Substitutions in a minibinder against the SPOC domain of RNA-binding protein 15B

An arginine on a strand of the target offers a binder both a backbone to pair with and a positive charge to meet. That target is the SPOC domain of mouse putative RNA-binding protein 15B, and the binder is a mostly helical protein of 88 residues. Nothing here is measured: all structures and outcomes are computed predictions.

Target sequence: LSEYAQTLQLGWNGLLVLKNSCFPTSMHILEGDQGVISGLLKDHPSGSKLTQLKIAQRLRLDQPKLDEVTRRIKQGSPNGYAVLLAIQSTPSGPGAEGMPVVEPGLQRRLLRNLVSYLKQKQAAGVISLPVGGSKGRDNTGMLYAFPPCDFSQQYLQSALRTLGKLEEEHMVIVIVRDT

Starting binder: QNSFAYSIYVLLRRESDAFLRRLIRRLQNPRTSREEIERFMTEEFRRSARRRGRAGLDGNAEPDLSERDLDAILAAAREILRERRRAR

Predicted complex (target, then binder):
């Protein structure tokens, strides 16, 4: 799966953060709009790319909640959403030098540990994304970090056809702009 | 570059003074259990999502926070209110 991801355009790399843990991650574009990614994952005071993404909420993977995420994607199609494949970031890659310093109090862990946590909770991670320069701007959105599940697998059909099976731990990232 | 503390600040900076004051009152009370704090924050996230439409925190989601996160949230809420007073 990591080799397949390297054939895709890199959309973002950095640390996912949940509670006291951080997870080096690379996210590769599966579909949707790159402008959504660069625009919503920007530190608006500086205009620079965000290097950490803090997961502060969980969304239970029940059908009504998944239906609402689907509705947000449809409302944002084609220019207001993006879907990315997230895999473990390798420390030896050219982009790895840009990884932020891990702050005291955070424990660096492998992405598979985040996946296991979310599977146990039967939930996706949720990140609210504020973007823009002025207070009250409407360029905001949500990021959903799905563990492997029936919902997220729908975005991996090309990978599955290419590889036959999806053995490596991964996540599917859905970013939607608010309307 | 963004830090852990900045990531928390960004979550709260779009919320009203009333929201932040309610949050501070709950978090600084040592008698409030962790379960009560999580229920309170879930309700406030839902209320905020209704007022703001879909901007901000997801009203269908629940908090997933450590004690370190809660300490950072309290500090950030206080700092935002101080900044707003200075700006007037």
């Amino acid at each position: 799966l990591s080799e397949y991801a390297q054939t895709l355009q890199l959309g973002w790399n950095g640390l996912l953060v949940l509670k006291n843990s951080c997870f080096p991650t690379s996210m590769h574009i599966l579909e949707g709009d790159q402008g959504v990614i660069s625009g919503l994952l920007k530190d608006h005071p500086s205009g620079s790319k965000l290097t950490q993404l803090k997961i502060a909420q969980r969304l239970r993977l029940d059908q009504p909640k998944l239906d609402e995420v689907t509705r947000r994607i449809k409302q944002g199609s084609p220019n207001g959403y993006a879907v990315l494949l997230a895999i473990q970031s390798t420390p030896s890659g050219p982009g790895a030098e840009g990884m932020p310093v891990v702050e005291p109090g955070l424990q660096r862990r492998l992405l598979r540990n985040l996946v296991s946590y979310l599977k146990q909770k039967q939930a996706a991670g949720v990140i609210s994304l504020p973007v823009g320069g002025s207070k009250g701007r409407d360029n905001t959105g949500m990021l959903y970090a799905f563990p492997p599940c029936d919902f997220s697998q729908q975005y991996l059909q090309s990978a599955l056809r290419t590889l036959g099976k999806l053995e490596e731990e991964h996540m599917v990232i859905v970013i939607v702009r608010d309307t | 570059q963004n830090s852990f503390a900045y990531s928390i600040y960004v979550l709260l900076r779009r919320e009203s003074d009333a929201f932040l004051r309610r949050l501070i009152r709950r978090l600084q009370n040592p008698r409030t259990s962790r379960e009560e704090i999580e229920r309170f924050m879930t309700e406030e996230f839902r209320r905020s999502a209704r007022r703001r439409g879909r901007a901000g925190l997801d009203g269908n989601a629940e908090p997933d926070l450590s004690e370190r996160d809660l300490d950072a949230i309290l500090a950030a809420a206080r700092e935002i209110l101080r900044e707003r007073r200075r700006a007037r």

Each mutant is built on the template, the best design so far, which is initially the starting binder. Residues belong to the binder unless marked as the target's.

1. P63->D alters a strand proline that grazes target A56, Q57 and R58, and R84->Y a helix 4 residue with no lasting contact. Introduce both and what you get is a large decline in predicted binding. No reliable pose emerges, so contacts cannot explain the loss.

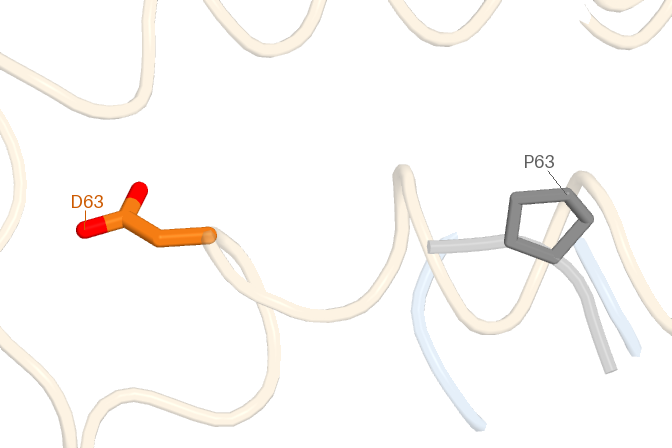
P63->D with the old binder laid onto the new pose, old side chain gray and new orange; target residues, blue in other close-ups, are too distant to draw. The close-ups each come from a single predicted structure, whose polar contacts are dashed; the description keeps to bonds found in a majority of the models.

2. T42->N lies in helix 3, off the interface, while S66->A removes a loop serine that rests on target K19 and hydrogen bonds to target N20. This mutant's predicted grip is looser than before. A66 keeps the packing but lacks the hydroxyl for the bond. The pose also shifts, parting F4 from target V17 and E103, and either change may contribute.

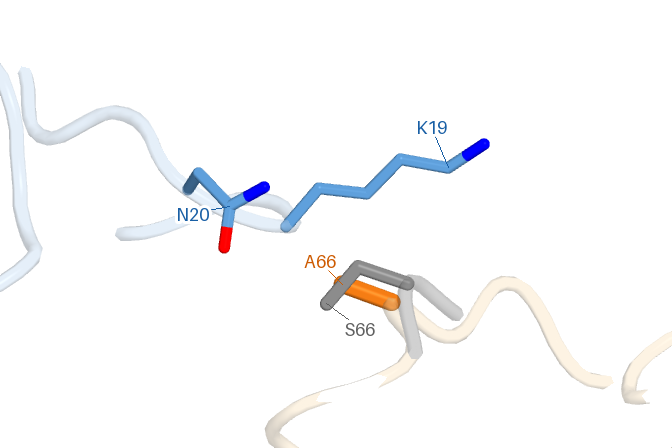
S66->A with target K19 and N20.

3. S66->A returns with D17->E, a noncontacting position in helix 2, and D58->A. Loop residue D58 forms a salt bridge with target R72, hydrogen bonds to target Y144 and Q57, and touches target M142. The set is predicted to render the binder less potent than the template. In a shifted pose, A58 keeps target Q57 and M142 but loses R72 and Y144, so the missing carboxylate is a plausible cause.

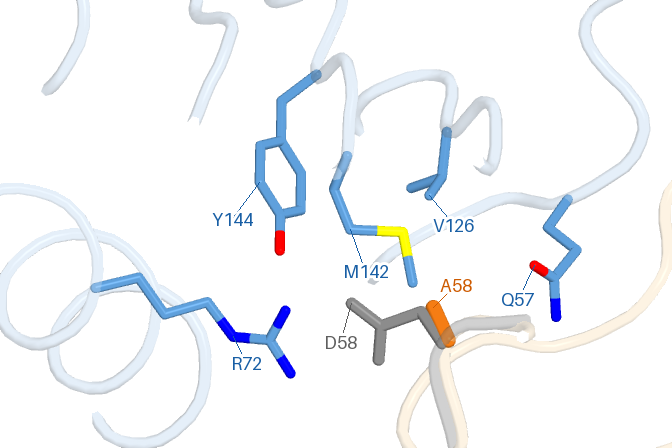
D58->A with target Q57, R72, M142 and Y144.

4. N2->S and S3->P alter the N-terminal loop, where N2 touches target L50 and hydrogen bonds to target T51 and Q52, and S3 brushes target Q52 and E103. One would expect this mutant to bind more weakly than the template. S2 finds no stable partner, and P3 only skims target V131 and G132 as the pose moves. Proline's restricted backbone may suit this loop poorly.

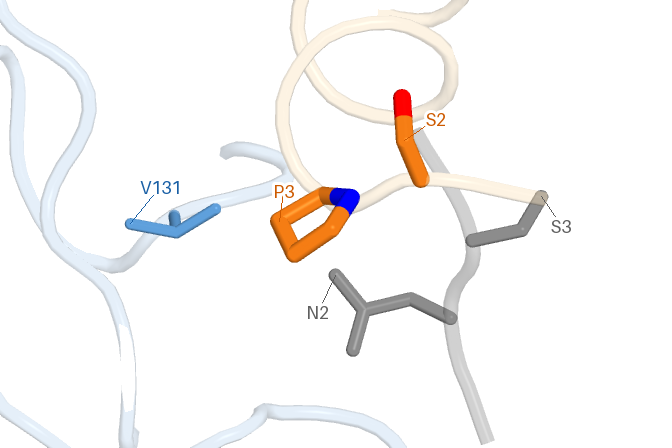
N2->S and S3->P near target V131, with the old binder laid onto the new pose.

5. N2->S now joins R13->S, at a helix 1 position grazing target P45 and P130, and N60->D, at a loop position against target K65. Modelling places the mutant about level with the template, which is retained. The pose shifts and the bonds of N2 are again lost, but D60 gains a salt bridge with target K65. Gain and loss may cancel.

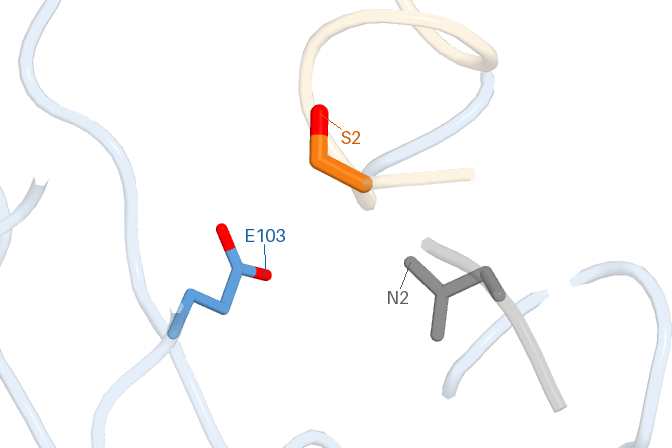
N2->S near target E103, with the old binder laid onto the new pose.

6. R68->T, D69->R and R84->W all fall in helix 4. R68 hydrogen bonds to the backbone of target P104 and touches target G105, D69 pairs with target K54, and R84 has no partner. Introduce these and predicted binding falls steeply. There is no trustworthy pose to inspect, though an arginine facing target K54 could turn attraction into repulsion.

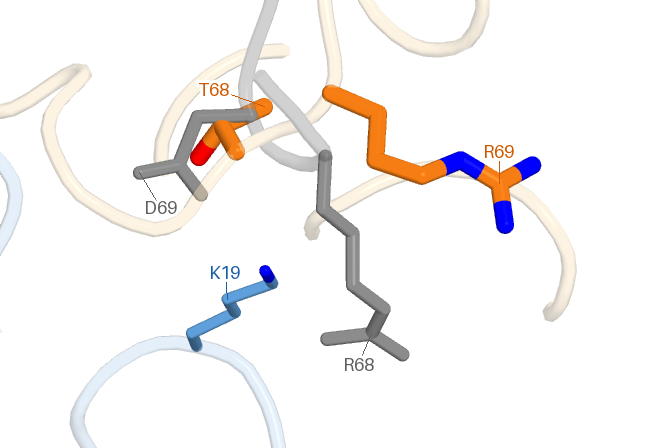
R68->T and D69->R near target K19, with the old binder laid onto the new pose.

7. A55->P replaces a loop residue whose backbone hydrogen bonds to target D178, and P63->A replaces the proline that skims the target's strand. The modelled grip is looser than before. The pose shifts, A63 remains a marginal contact, and P55 loses the bond, probably because proline has no amide hydrogen to donate. Either substitution could be responsible.

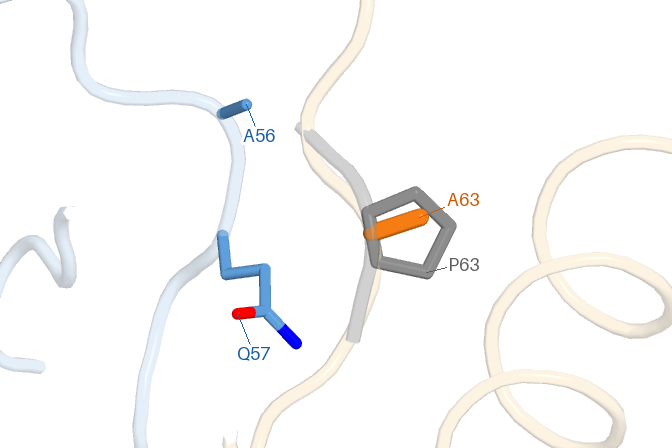
P63->A with target A56 and Q57.

8. P63->V revisits that lightly touching position, along with R21->E in helix 2 and S33->T in a loop, both off the interface. The combination is predicted to make the binder more potent, and it becomes the template. V63 itself only grazes target A56 and Q57, but a shifted pose brings Y6 onto target P130 and L11 onto target Q57. Valine's preference for strands may help, although no mutant isolates it.

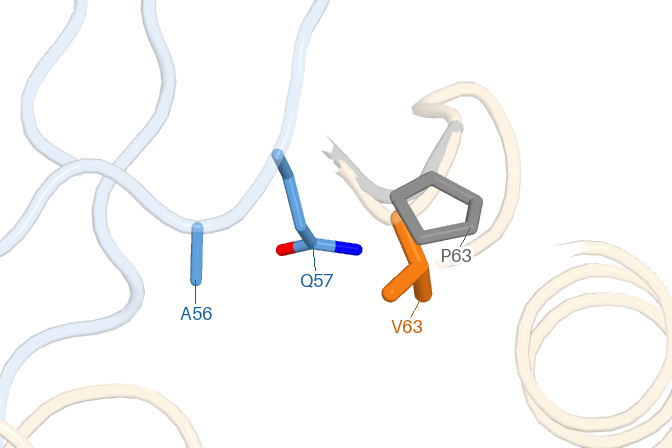
P63->V with target A56 and Q57.

9. Y6->R changes a helix 1 tyrosine that lies on target P45 and P130 and hydrogen bonds to target H44. E62->H changes the strand residue holding target R58 by backbone and charge, and L65->D a loop residue whose backbone bonds to target K19. One would expect this mutant to bind far more weakly than the template. No dependable pose is found, so lost ring packing and a lost salt bridge are only candidate causes.

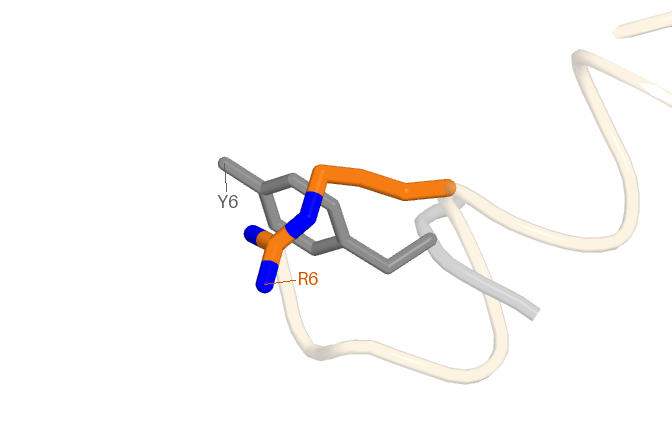
Y6->R with the old binder laid onto the new pose and no target residue near enough to draw.

10. N60->D is paired with V63->F. In this template N60 touches target L59, and V63 brushes target A56 and Q57. The prediction puts the pair about level with the template, which stays. D60 forms its salt bridge with target K65 and F63 settles on target Q57. However, the pose shifts and V10 and L11 lose packing on the target, perhaps offsetting those gains.

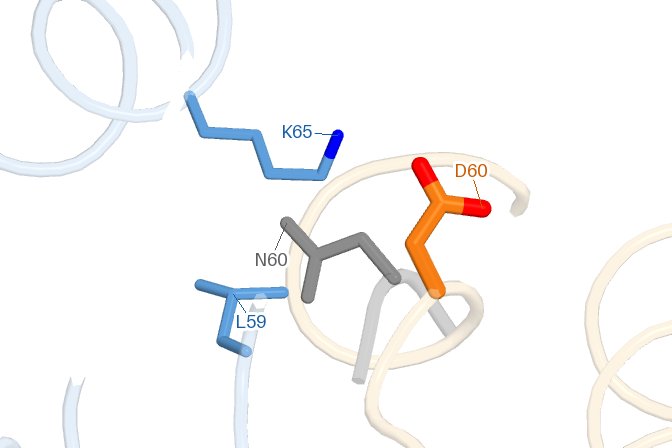
N60->D with target L59 and K65.

11. G56->N alters a loop glycine grazing target E68, S66->A removes the partner of target N20, and D69->W that of target K54. Introduce all three and what you get is a decline in predicted binding. N56 lies against target E68, A66 against target K19, and W69 against target K19 and A56. The added packing apparently does not repay the lost polar bonds.

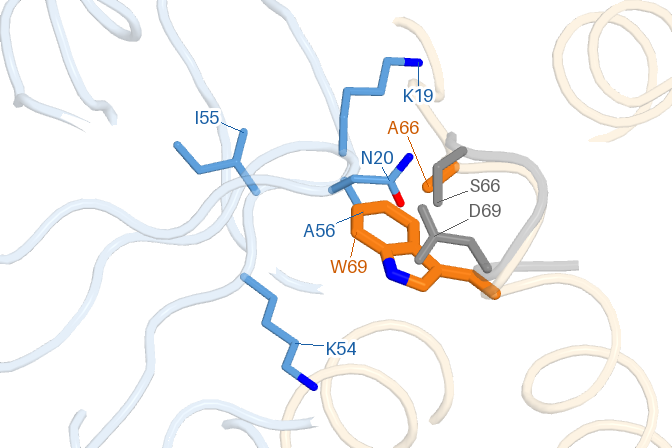
D69->W and S66->A with target K19, N20, K54 and A56.

12. D64->W replaces a strand aspartate that forms salt bridges with target K19 and R58 and hydrogen bonds to target Y117. S66->W replaces the serine beside target K19 and N20. The predicted grip is about as tight as before, and the template stays. W64 keeps the backbone pairing with target A56 and spreads over a patch including target L18, I55, Y117 and L118, while W66 covers target K19 and N20. Nonpolar burial seems able to stand in for charge pairing here.

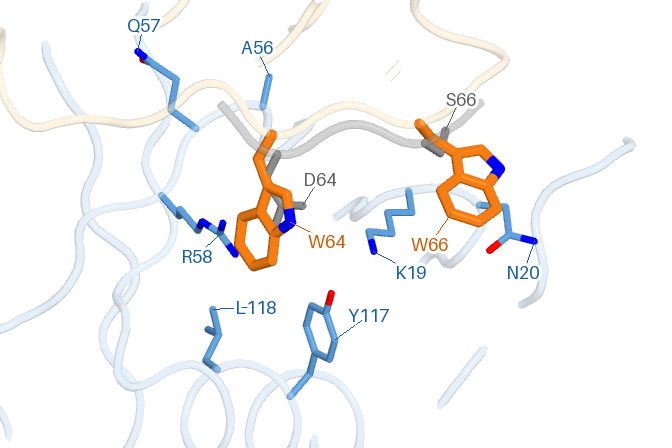
D64->W and S66->W with target K19, N20, R58, Y117 and L118.

13. S3->P, R54->I and N60->D all lie in loops. S3 skims target Q52, N60 touches target L59, and R54 pairs with target D178 while sitting near the like charge of target R72. The set is predicted to render the binder far less potent. In a shifted pose, P3 meets target Q52, I54 meets target R72 and M142, and D60 pairs with target K65 but approaches the acidic target D62. That repulsion, the lost R54 salt bridge or the proline could each contribute.

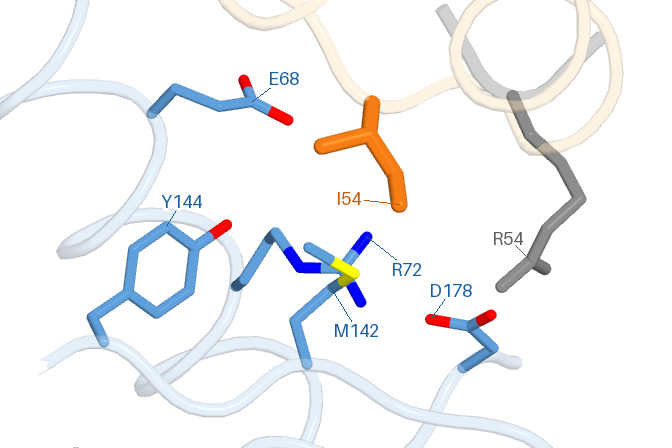
R54->I near target R72, M142 and D178, with the old binder laid onto the new pose.

14. N60->D and S66->A come together, changing the asparagine against target L59 and the serine bonded to target N20. One would expect this mutant to bind slightly more tightly, and it becomes the template. D60 pairs with target K65, and nearby L57 gains packing on target L59, K65 and V69. These gains may outweigh the serine's lost bond, which appears dispensable in this setting.

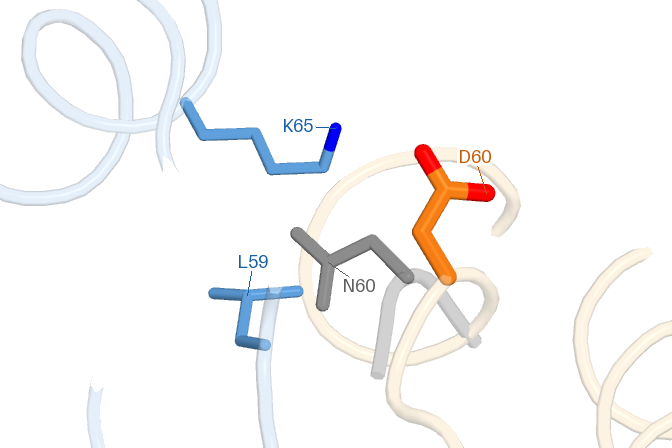
N60->D with target L59 and K65.

15. E36->D changes a noncontacting residue in helix 3, and V63->F the valine grazing target A56, Q57 and R58. Modelling places the mutant about level with the template, so neither is kept. F63 again rests on target Q57, while L65 loses its bond to target K19. Extra bulk at position 63 seems to add little.

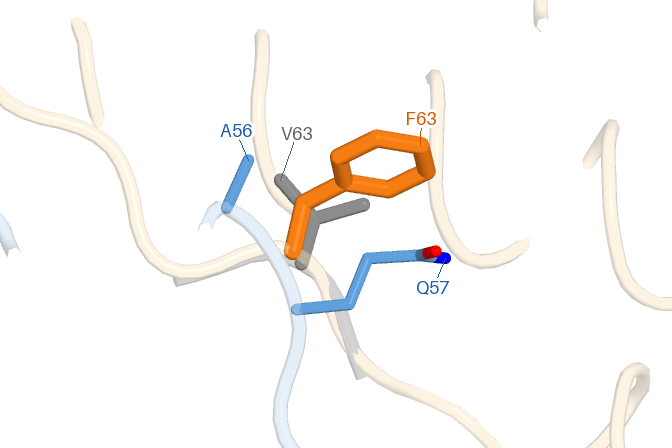
V63->F with target A56 and Q57.

16. N2->S alters a residue that now only brushes target Q52 and E103, and D58->P removes the aspartate engaging target R72, M142 and Y144. Introduce both and you get a slight decline in predicted binding. S2 has no lasting contact, P58 merely leans on target R72, and D60 loses its salt bridge. As with alanine at position 58, the absent carboxylate is a likely cost.

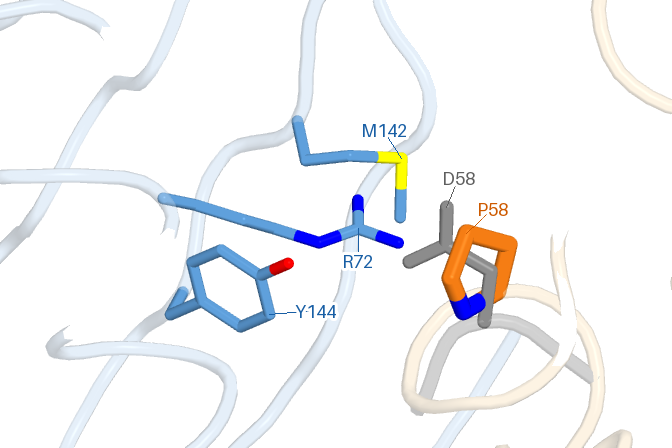
D58->P with target R72, M142 and Y144.

17. I8->F changes a helix 1 residue that scarcely reaches target A56, and I80->L a helix 4 residue off the interface. The predicted grip is tighter than before, and this mutant becomes the template. F8 lies against target K54 and A56, while F4 gains target L106 and R14 pairs with target D178. The larger ring probably reaches nonpolar surface that isoleucine cannot, though the noncontacting L80 could act through the fold.

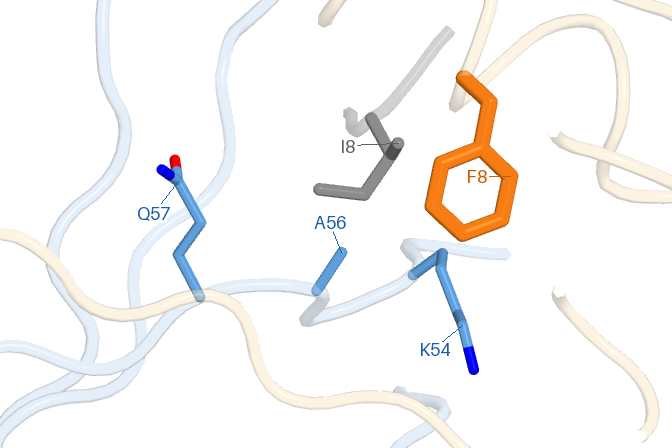
I8->F with target K54, A56 and Q57.

18. L57->M replaces a loop leucine nestled among target L59, K65, E68, V69, R72 and Y144, and L65->E the leucine whose backbone bonds to target K19. The pair is predicted to render the binder far less potent. No reliable pose is available to explain why. Methionine may fit the pocket poorly, or an acid at position 65, also present in mutant 9, may unsettle the loop.

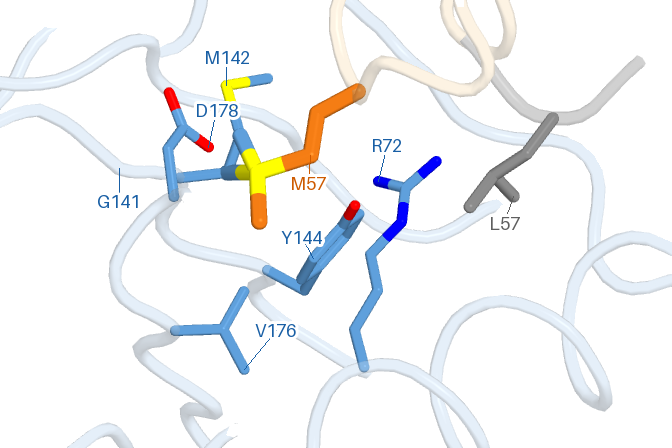
L57->M near target R72, M142 and Y144, with the old binder laid onto the new pose.

The best design is mutant 17, which is predicted to bind far better than the start and has a confidently modelled interface. It carries I8->F, R21->E, S33->T, N60->D, P63->V, S66->A and I80->L.

Final binder: QNSFAYSFYVLLRRESDAFLERLIRRLQNPRTTREEIERFMTEEFRRSARRRGRAGLDGDAEVDLAERDLDAILAAARELLRERRRAR

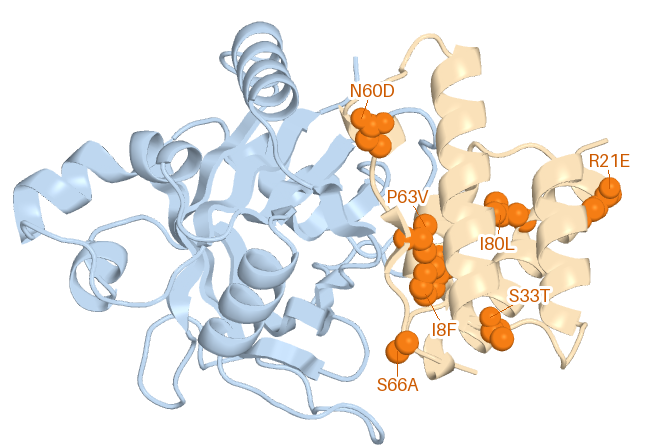
The whole final complex, target pale blue and binder pale orange, with side chains that differ from the start as orange spheres.

The predictions favor a binder that pairs a short strand with the backbone of target A56 and R58 and meets the surrounding positive charges with acids. D58 faces target R72, D60 target K65, E62 target R58, D64 target K19 and R58, and D69 target K54. Within the strand, position 63 fares best with valine or phenylalanine, and position 64 also tolerates tryptophan.

They also favor nonpolar packing around those charges: leucine at 57 in the pocket by target L59 and V69, aromatic rings at 4 and 8 beside target K54, and tyrosine at 6 on target P45 and P130. Every mutant combines substitutions, so the cautions are inferences. The predictions argue against acids at 63 or 65, proline at 3 or 55, and removing the aspartates at 58 or 69. Replacements of Y6, R54, L57, E62 or R68 appear only in mutants with large predicted losses.